Engineer: The surface this minibinder covers on its target, an IS30 family transposase from Corynebacterium, is made of helices and loops rich in arginine, with a few aromatic side chains among them.

The target sequence is: MNISLRPAEANDRAVPGHWEGDLIIGADGTSALATLVERRSRFVLLGRLGTDHTATSVNEVMVRMIRRLKESMDTTISTLTWDQGVEFAKHTEFSVAENIQVFFAYPHSPWQRGSNERMNRDIRFYFPKGTNFTDVTDQEVAEAEALLNNRPRVVLDGLTPREVISGVIHDAMTA

The starting binder is: MTKREAIEYYRKQGYEAYYDDEDYEVWVLLGKGKWLILDKDGRWRKARASDMPEYREWLERVRNR

Here is the predicted structure of the unmutated complex.
Amino acid sequence: MNISLRPAEANDRAVPGHWEGDLIIGADGTSALATLVERRSRFVLLGRLGTDHTATSVNEVMVRMIRRLKESMDTTISTLTWDQGVEFAKHTEFSVAENIQVFFAYPHSPWQRGSNERMNRDIRFYFPKGTNFTDVTDQEVAEAEALLNNRPRVVLDGLTPREVISGVIHDAMTA
Amino acid sequence: MTKREAIEYYRKQGYEAYYDDEDYEVWVLLGKGKWLILDKDGRWRKARASDMPEYREWLERVRNR
Repeated sequence: MNISLRPAEANDRAVPGHWEGDLIIGADGTSALATLVERRSRFVLLGRLGTDHTATSVNEVMVRMIRRLKESMDTTISTLTWDQGVEFAKHTEFSVAENIQVFFAYPHSPWQRGSNERMNRDIRFYFPKGTNFTDVTDQEVAEAEALLNNRPRVVLDGLTPREVISGVIHDAMTA
Repeated sequence: MTKREAIEYYRKQGYEAYYDDEDYEVWVLLGKGKWLILDKDGRWRKARASDMPEYREWLERVRNR
């Protein structure tokens, strides 16, 4: 489904449940890292694809990432915006199974997925260009994910992404 | 140079380039941990260690095990 059909609330970073996704291909061309980020909280999920990035493997890792999130917290996932449809060819099956509307950005439009752009930059701090995700352990991925989610952010008024997605609000006196 | 022009220019040359929508910057990966930044005011600078806090230390610790 084209991004122009995405509900207006998904364009506004104030509403939880709207996610961006991408696939970072390993230097070997076969391994990959699936990335999901929630637009409001900047909360990230990372999923390793150590051997291939077929449509079946991408779908499986995405489902596992979503289920892991739902097991750890009570949050909603309403929409997912993806860069290109080829990597996520099973998106219709995913959408029905997980009850998530999937949208695709226009080609060469990084501004439509600004949270993913920033996250992909940060990923290069943990997994430099030249990384084969075959050589990366699931524990290393989990540690990077935790560091990204527990870093206080200025745009979140000093809260971490984990705090924001969990519903934590600063107890600030109204002026 | 605009943020869009910078991304297009460097991506055409084969560099990774990213838009940072929190600080309104473009980050260009030159290789070997070196980055250029086009800041919110349109000035180019090299990224410093303070721009990339504990990530280098984490990489050294985790990837060398």

How should I read the outcomes?

Analyst: Every structure and verdict is a computed view of the interface, and none is a laboratory measurement. Each step makes swaps in the current lead, initially the starting binder, and is compared with it. I'll flag target residues as the target's.

Engineer: Does Y18R+D21Y+L29W reduce the binder's predicted affinity?

Analyst: Yes, predicted affinity falls sharply. In the lead, strand residue Y18 rests on target N120 and R121, loop residue D21 pairs with target R13, and L29 grazes target R124 and K129. The variant has no reliable placement, so I can only infer that lost charge or added bulk hurts.

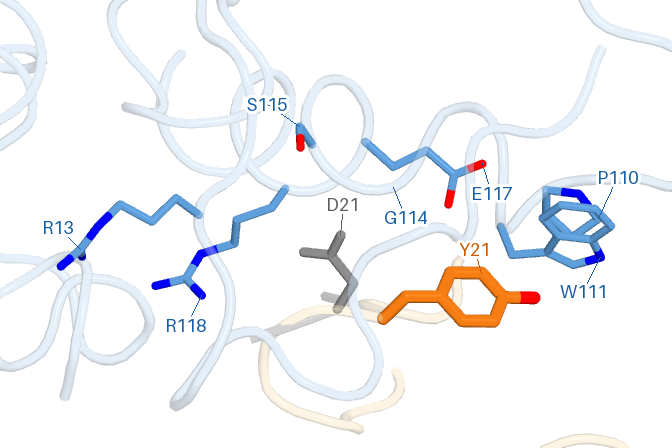
D21Y is shown near target R13, W111 and G114, with the old side chain gray, the new one orange and target residues blue. Only one of the repeated predictions is pictured each time, with dashes for its possible hydrogen bonds; the text goes by what most predictions agree on, which may be fewer bonds.

Engineer: After E16Q+D20N+M52H, is modelled binding more or less avid?

Analyst: Much less avid, by prediction. E16 normally forms a salt bridge with target R124, D20 bridges target R118 and R121, and M52 touches target F125. The new contacts are uncertain, but amides keep the acids' shape without their charge, which probably suits these arginines poorly.

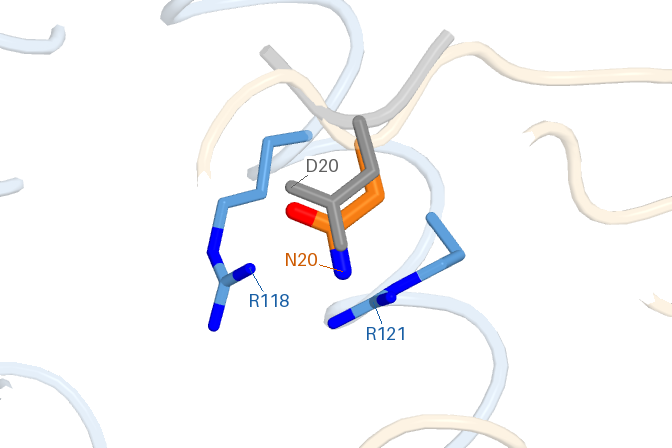
D20N is overlaid on the lead's pose beside target R118 and R121.

Engineer: Is the binder improved by Y19W+D21Q+W58T?

Analyst: It appears not; predicted binding worsens. Y19 lies against target W111, D21 pairs with target R13, and helix residue W58 nestles among target Y126, F127, A144 and L147. No dependable pose emerges, though threonine seems too small to cover that largely hydrophobic patch.

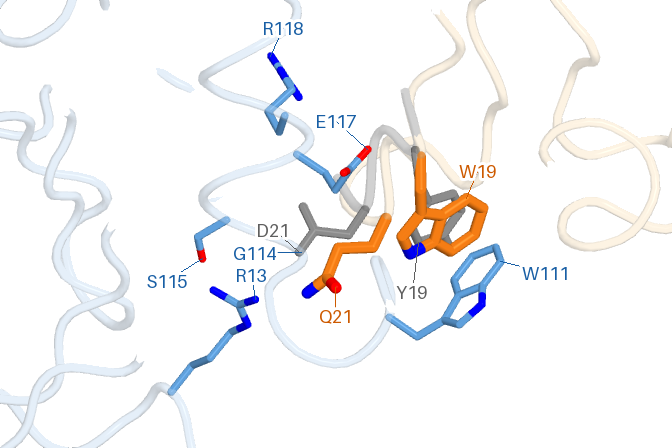
Y19W+D21Q is shown with target R13, W111 and E117.

Engineer: Does R4H+D20A+D23R+R63K lower the computed affinity?

Analyst: Yes, a large drop is predicted, with no settled pose. R4 contacts target W111 in the lead, and R63 is peripheral. D20 and D23 both pair with target R118, so deleting one charge and reversing the other may replace attraction with repulsion.

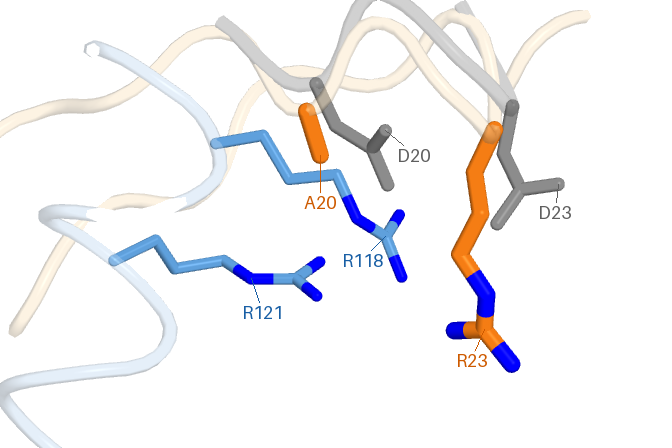
D20A+D23R is overlaid on the lead's pose near target R118 and R121.

Engineer: With E22A+D23T+Y55R, is binding expected to tighten or loosen?

Analyst: It is expected to loosen greatly. Loop residue E22 bridges target R42, R118 and R153, D23 also engages that R118, and Y55 leans on target F125. The variant can't be placed reliably, but stripping acids from a loop facing arginines is a plausible cause.

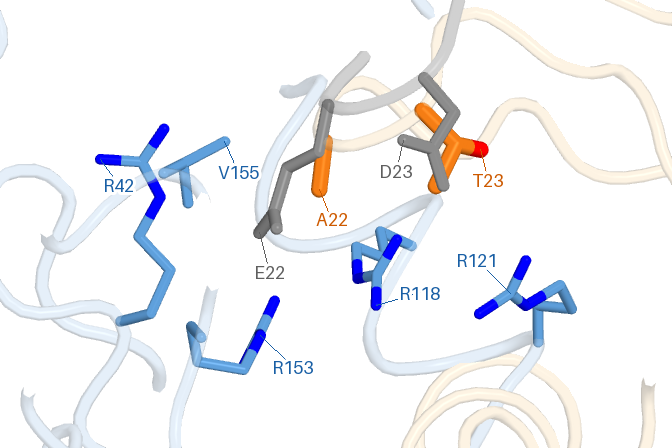
E22A+D23T is superimposed on the lead's pose by target R42, R118 and R153.

Engineer: Does R4A+R11K+E22D+W27M make a better binder?

Analyst: Apparently not; predicted binding is far weaker and the pose uncertain. R4 and W27 provide packing, on target W111 and on target R121 and F125 respectively. The other swaps keep their charges but shorten the reach toward target E117 and the arginine cluster, so geometry may matter too.

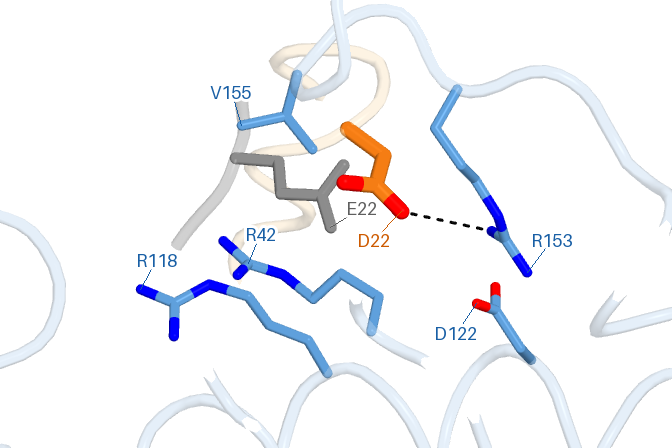
E22D is shown among target R42, R118, R153 and V155.

Engineer: Does Y18F+L29E+W35F reduce predicted affinity?

Analyst: No, predicted affinity increases, and this becomes the current lead. Where L29 only skimmed the surface, E29 forms a salt bridge with target R124 and a hydrogen bond to the backbone of target K129. F18 adds target R124 to its packing, while F35 keeps target R124 and F125 but leaves R121. Elsewhere, A49 reaches target F125 and E57 reaches target L147. An acid suits this basic spot, although the swaps share the credit.

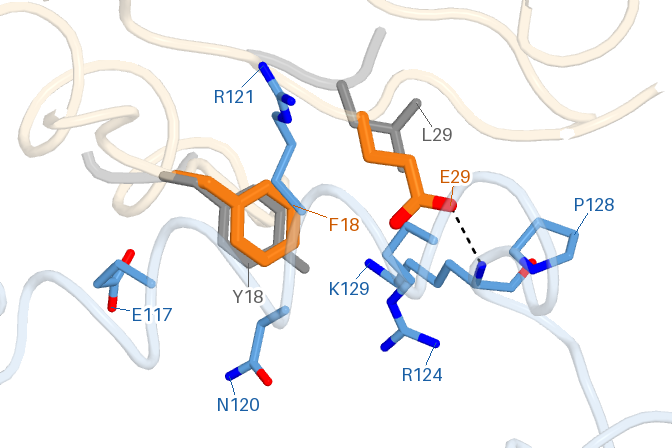
Y18F+L29E is shown with target N120, R121, R124 and K129.

Engineer: After R4H+A17M+E22L+E29K, is computed binding stronger or weaker?

Analyst: Far weaker, as computed, with no trustworthy pose. R4 touches target W111, and A17 hardly meets the target. The likelier problems are that leucine cannot replace E22's salt bridges and that K29 brings positive charge toward target R124 and K129.

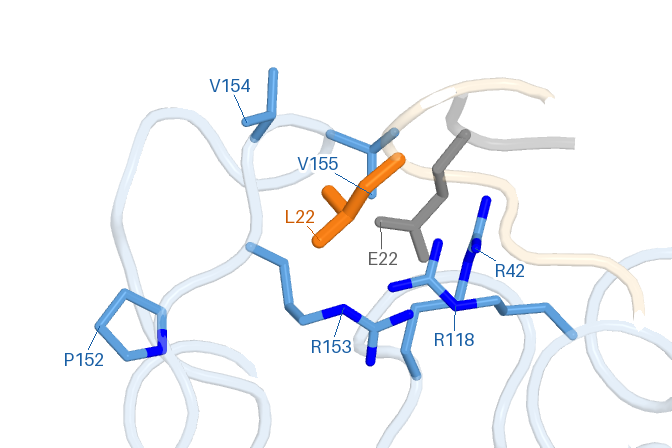
E22L is overlaid on the lead's pose near target R42, R118 and R153.

Engineer: Is the binder improved by R4E+A49N+M52F+R65Q?

Analyst: It appears so; predicted binding strengthens, making this the current lead. N49 adds a hydrogen bond to the backbone of target F125, and F52 packs against that residue, where M52 had no lasting contact. Q65 settles on target Q139 and E4 still touches target W111, though E22 loses its bridge to target R42. Enclosing the target's phenylalanine more fully may explain the gain.

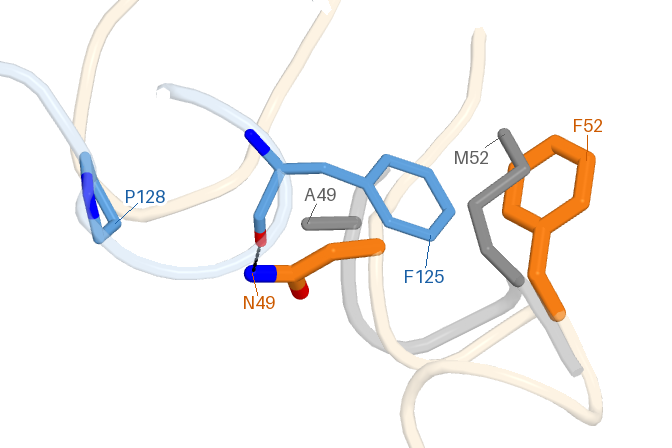
A49N+M52F is shown beside target F125 and P128.

Engineer: Does F18N+Y19W+D20N+E29D cost any modelled affinity?

Analyst: Yes, modelled affinity decreases. N18 trades the ring's packing on target N120, R121 and R124 for contact with target E117. W19 keeps its backbone hydrogen bond but leaves target W111. N20 hydrogen-bonds to target R118 in place of the salt bridges, and the shorter D29 pairs with target R124 but misses K129. Any of these losses could contribute.

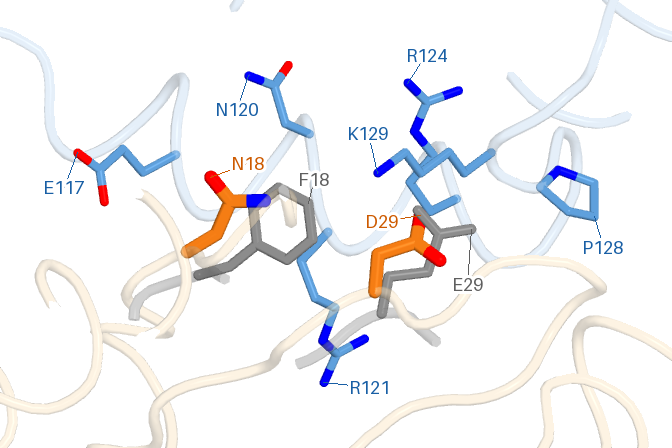
F18N+E29D is shown with target E117, R121, R124 and K129.

Engineer: After D23E+K32N+L59K, is predicted binding more or less avid?

Analyst: Much less avid, the prediction suggests, and the pose is unresolved. Neither D23 nor L59 holds a steady contact in the current lead, and loop residue K32 just brushes target P128, so the contacts don't explain it.

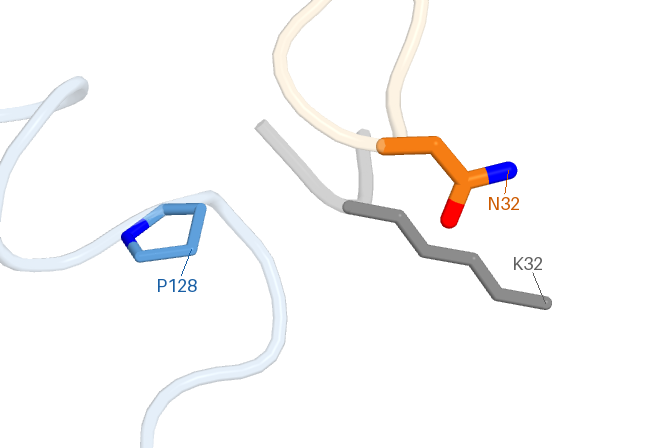
K32N is shown near target P128.

Engineer: Does D23E+Y24D+K32N help?

Analyst: It seems not; computed binding is far worse, again without a clear placement. Strand residue Y24 has no stable target contact to lose. D23E and K32N recur from the previous step, which casts suspicion on them without separating them.

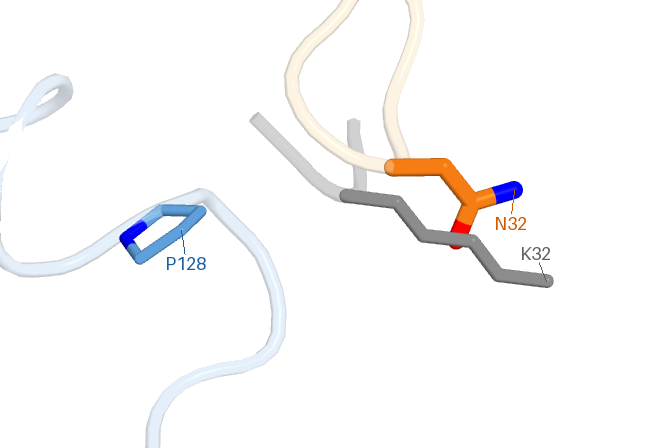
Target P128 is drawn beside the K32N swap.

Engineer: Does Y19H+D20S+E22M+E54Q reduce the expected affinity?

Analyst: Yes, expected affinity drops steeply. Besides changing the ring against target W111, this removes the acids that pair with target R118, R121, R153 and, through E54, R151. No firm pose remains, plausibly because so much charge pairing goes at once.

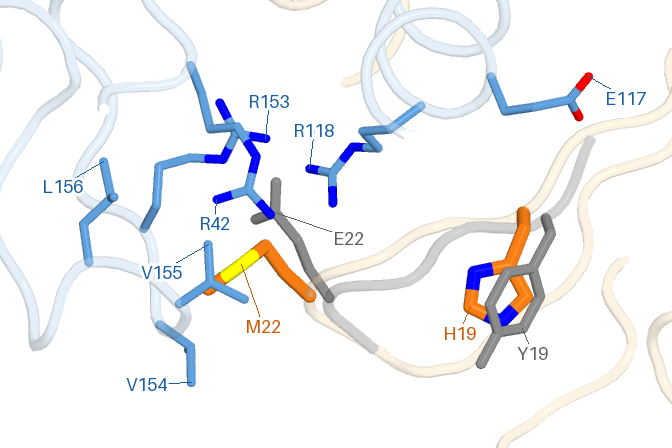
E22M+Y19H is overlaid on the lead's pose with target E117, R118 and R153.

Engineer: With E22D+Y55E+E57Y+V62E, does modelled binding tighten or loosen?

Analyst: It loosens greatly in the prediction, leaving the placement doubtful. Along the lead's second helix, Y55 contacts target F125 and Y126, E57 meets target L147, and V62 meets target E140 and E143. Losing the ring at 55, putting E62 beside acids and shortening E22 could each hurt.

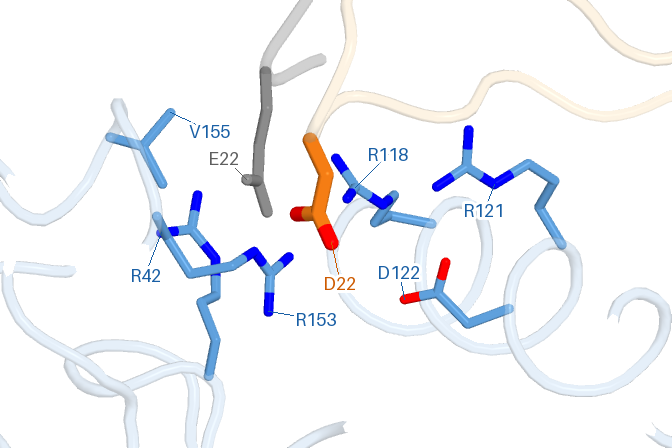
E22D is superimposed on the lead's pose among target R42, R118 and R153.

Engineer: Is the binder improved by D23E+K46L+L59K?

Analyst: It appears so; predicted binding improves, and this is now the current lead. E23 only grazes target V154, and positions 46 and 59 make no steady contact before or after. E22 regains target R42, while R61 loses a hydrogen bond to target Q139, so the contacts explain little. D23E and L59K are tolerated here, which points toward K32N in the earlier losses.

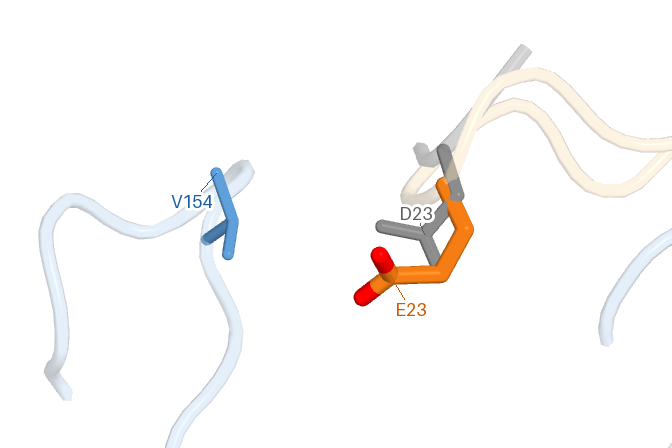
D23E is shown next to target V154.

Engineer: Does E4K+R11K+Y55R+Q65L lower predicted affinity?

Analyst: Yes, predicted affinity is much lower. K11 loses the salt bridge R11 made with target E117, and R55 exchanges aromatic packing for hydrogen bonds to the backbone of target F125 and Y126. Position 4 stays without steady contact and L65 still touches target Q139, so positions 11 and 55 are the likelier causes.

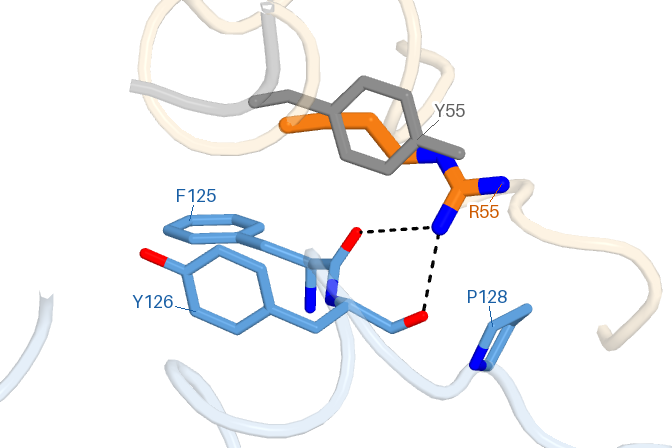
Y55R is shown with target F125, Y126 and P128.

Engineer: After K32N+P53E+E60D, is computed binding more or less avid?

Analyst: Far less avid, as computed, with no reliable pose. Helix residues P53 and E60 have no consistent target contact, and K32 only skims target P128 and K129. Every variant with K32N fares badly, perhaps through altered loop shape, but it never appears alone.

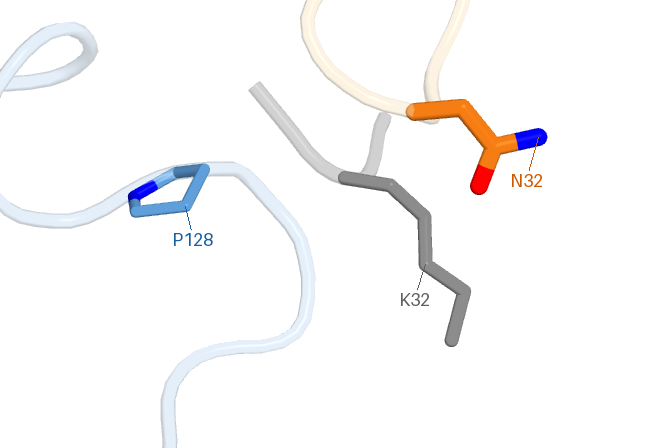
The K32N swap is drawn with target P128.

Engineer: Does K3L+W27H+E29K make a better binder?

Analyst: Apparently not; modelled binding worsens greatly and the pose is uncertain. K3 has no steady contact, but W27 lies against target R121 and E29 pairs with target R124. As before, lysine at 29 probably repels this basic patch, and histidine offers less packing surface than tryptophan.

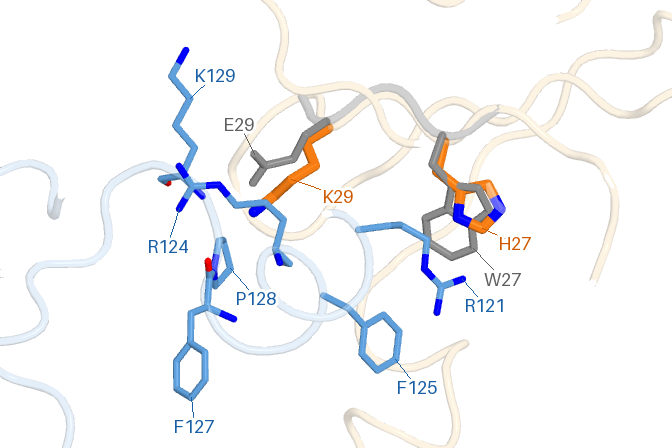
E29K+W27H is overlaid on the lead's pose near target R121, R124 and K129.

Engineer: Does K3M+R11D+F18Y reduce the computed affinity?

Analyst: Yes, computed affinity decreases. M3 gains contact with target W111, and Y18 keeps the same partners as F18. However, D11 cannot pair with target E117, and Y19's backbone hydrogen bond to that glutamate also disappears, so the charge reversal is the likeliest cause.

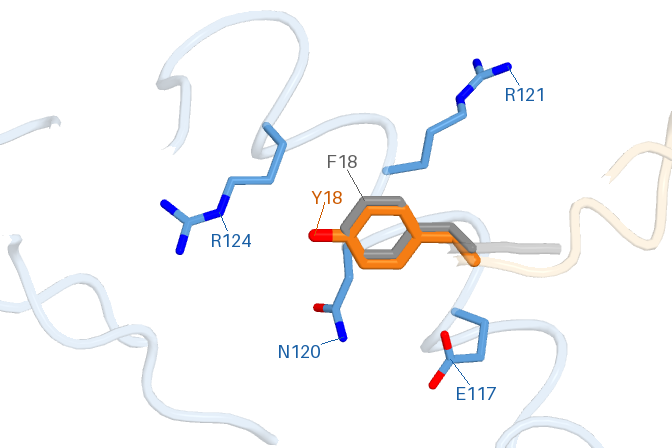
F18Y is shown with target N120, R121 and R124.

Engineer: Which design comes out best overall?

Analyst: The one carrying Y18F+L29E+W35F, R4E+A49N+M52F+R65Q and D23E+K46L+L59K. It is predicted to bind far better than the start, with a confidently modelled interface.

Its sequence is: MTKEEAIEYYRKQGYEAFYDDEEYEVWVELGKGKFLILDKDGRWRLARNSDFPEYREWKERVRNQ

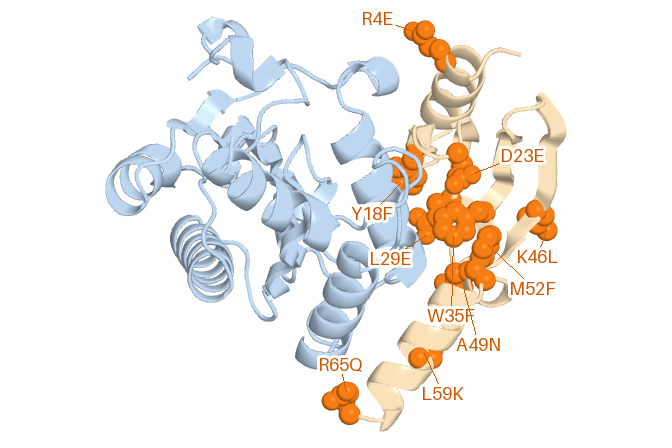
The final complex is shown with the target pale blue, the binder pale orange and side chains that differ from the start as orange spheres.

Engineer: So what does this target want from a binder?

Analyst: The predictions favor acids facing the target's arginines: E16 and E29 at its R124, D20 at its R118 and R121, D21 at its R13 and R42, E22 at its R42, R118 and R153, and E54 at its R151. Glutamate's reach seems preferable at 22 and 29, while position 11 does best with arginine against target E117.

They also favor aromatic packing, with F18, W27 and F35 along the target helix bearing R121 and R124, F52 and Y55 around target F125, and W58 against the patch including target Y126 and L147. N49 adds a hydrogen bond to the target's backbone. They disfavor neutralizing or reversing the paired charges, replacing those rings with small or charged side chains, and possibly K32N. Because the swaps always come in groups, each single-position preference remains an inference.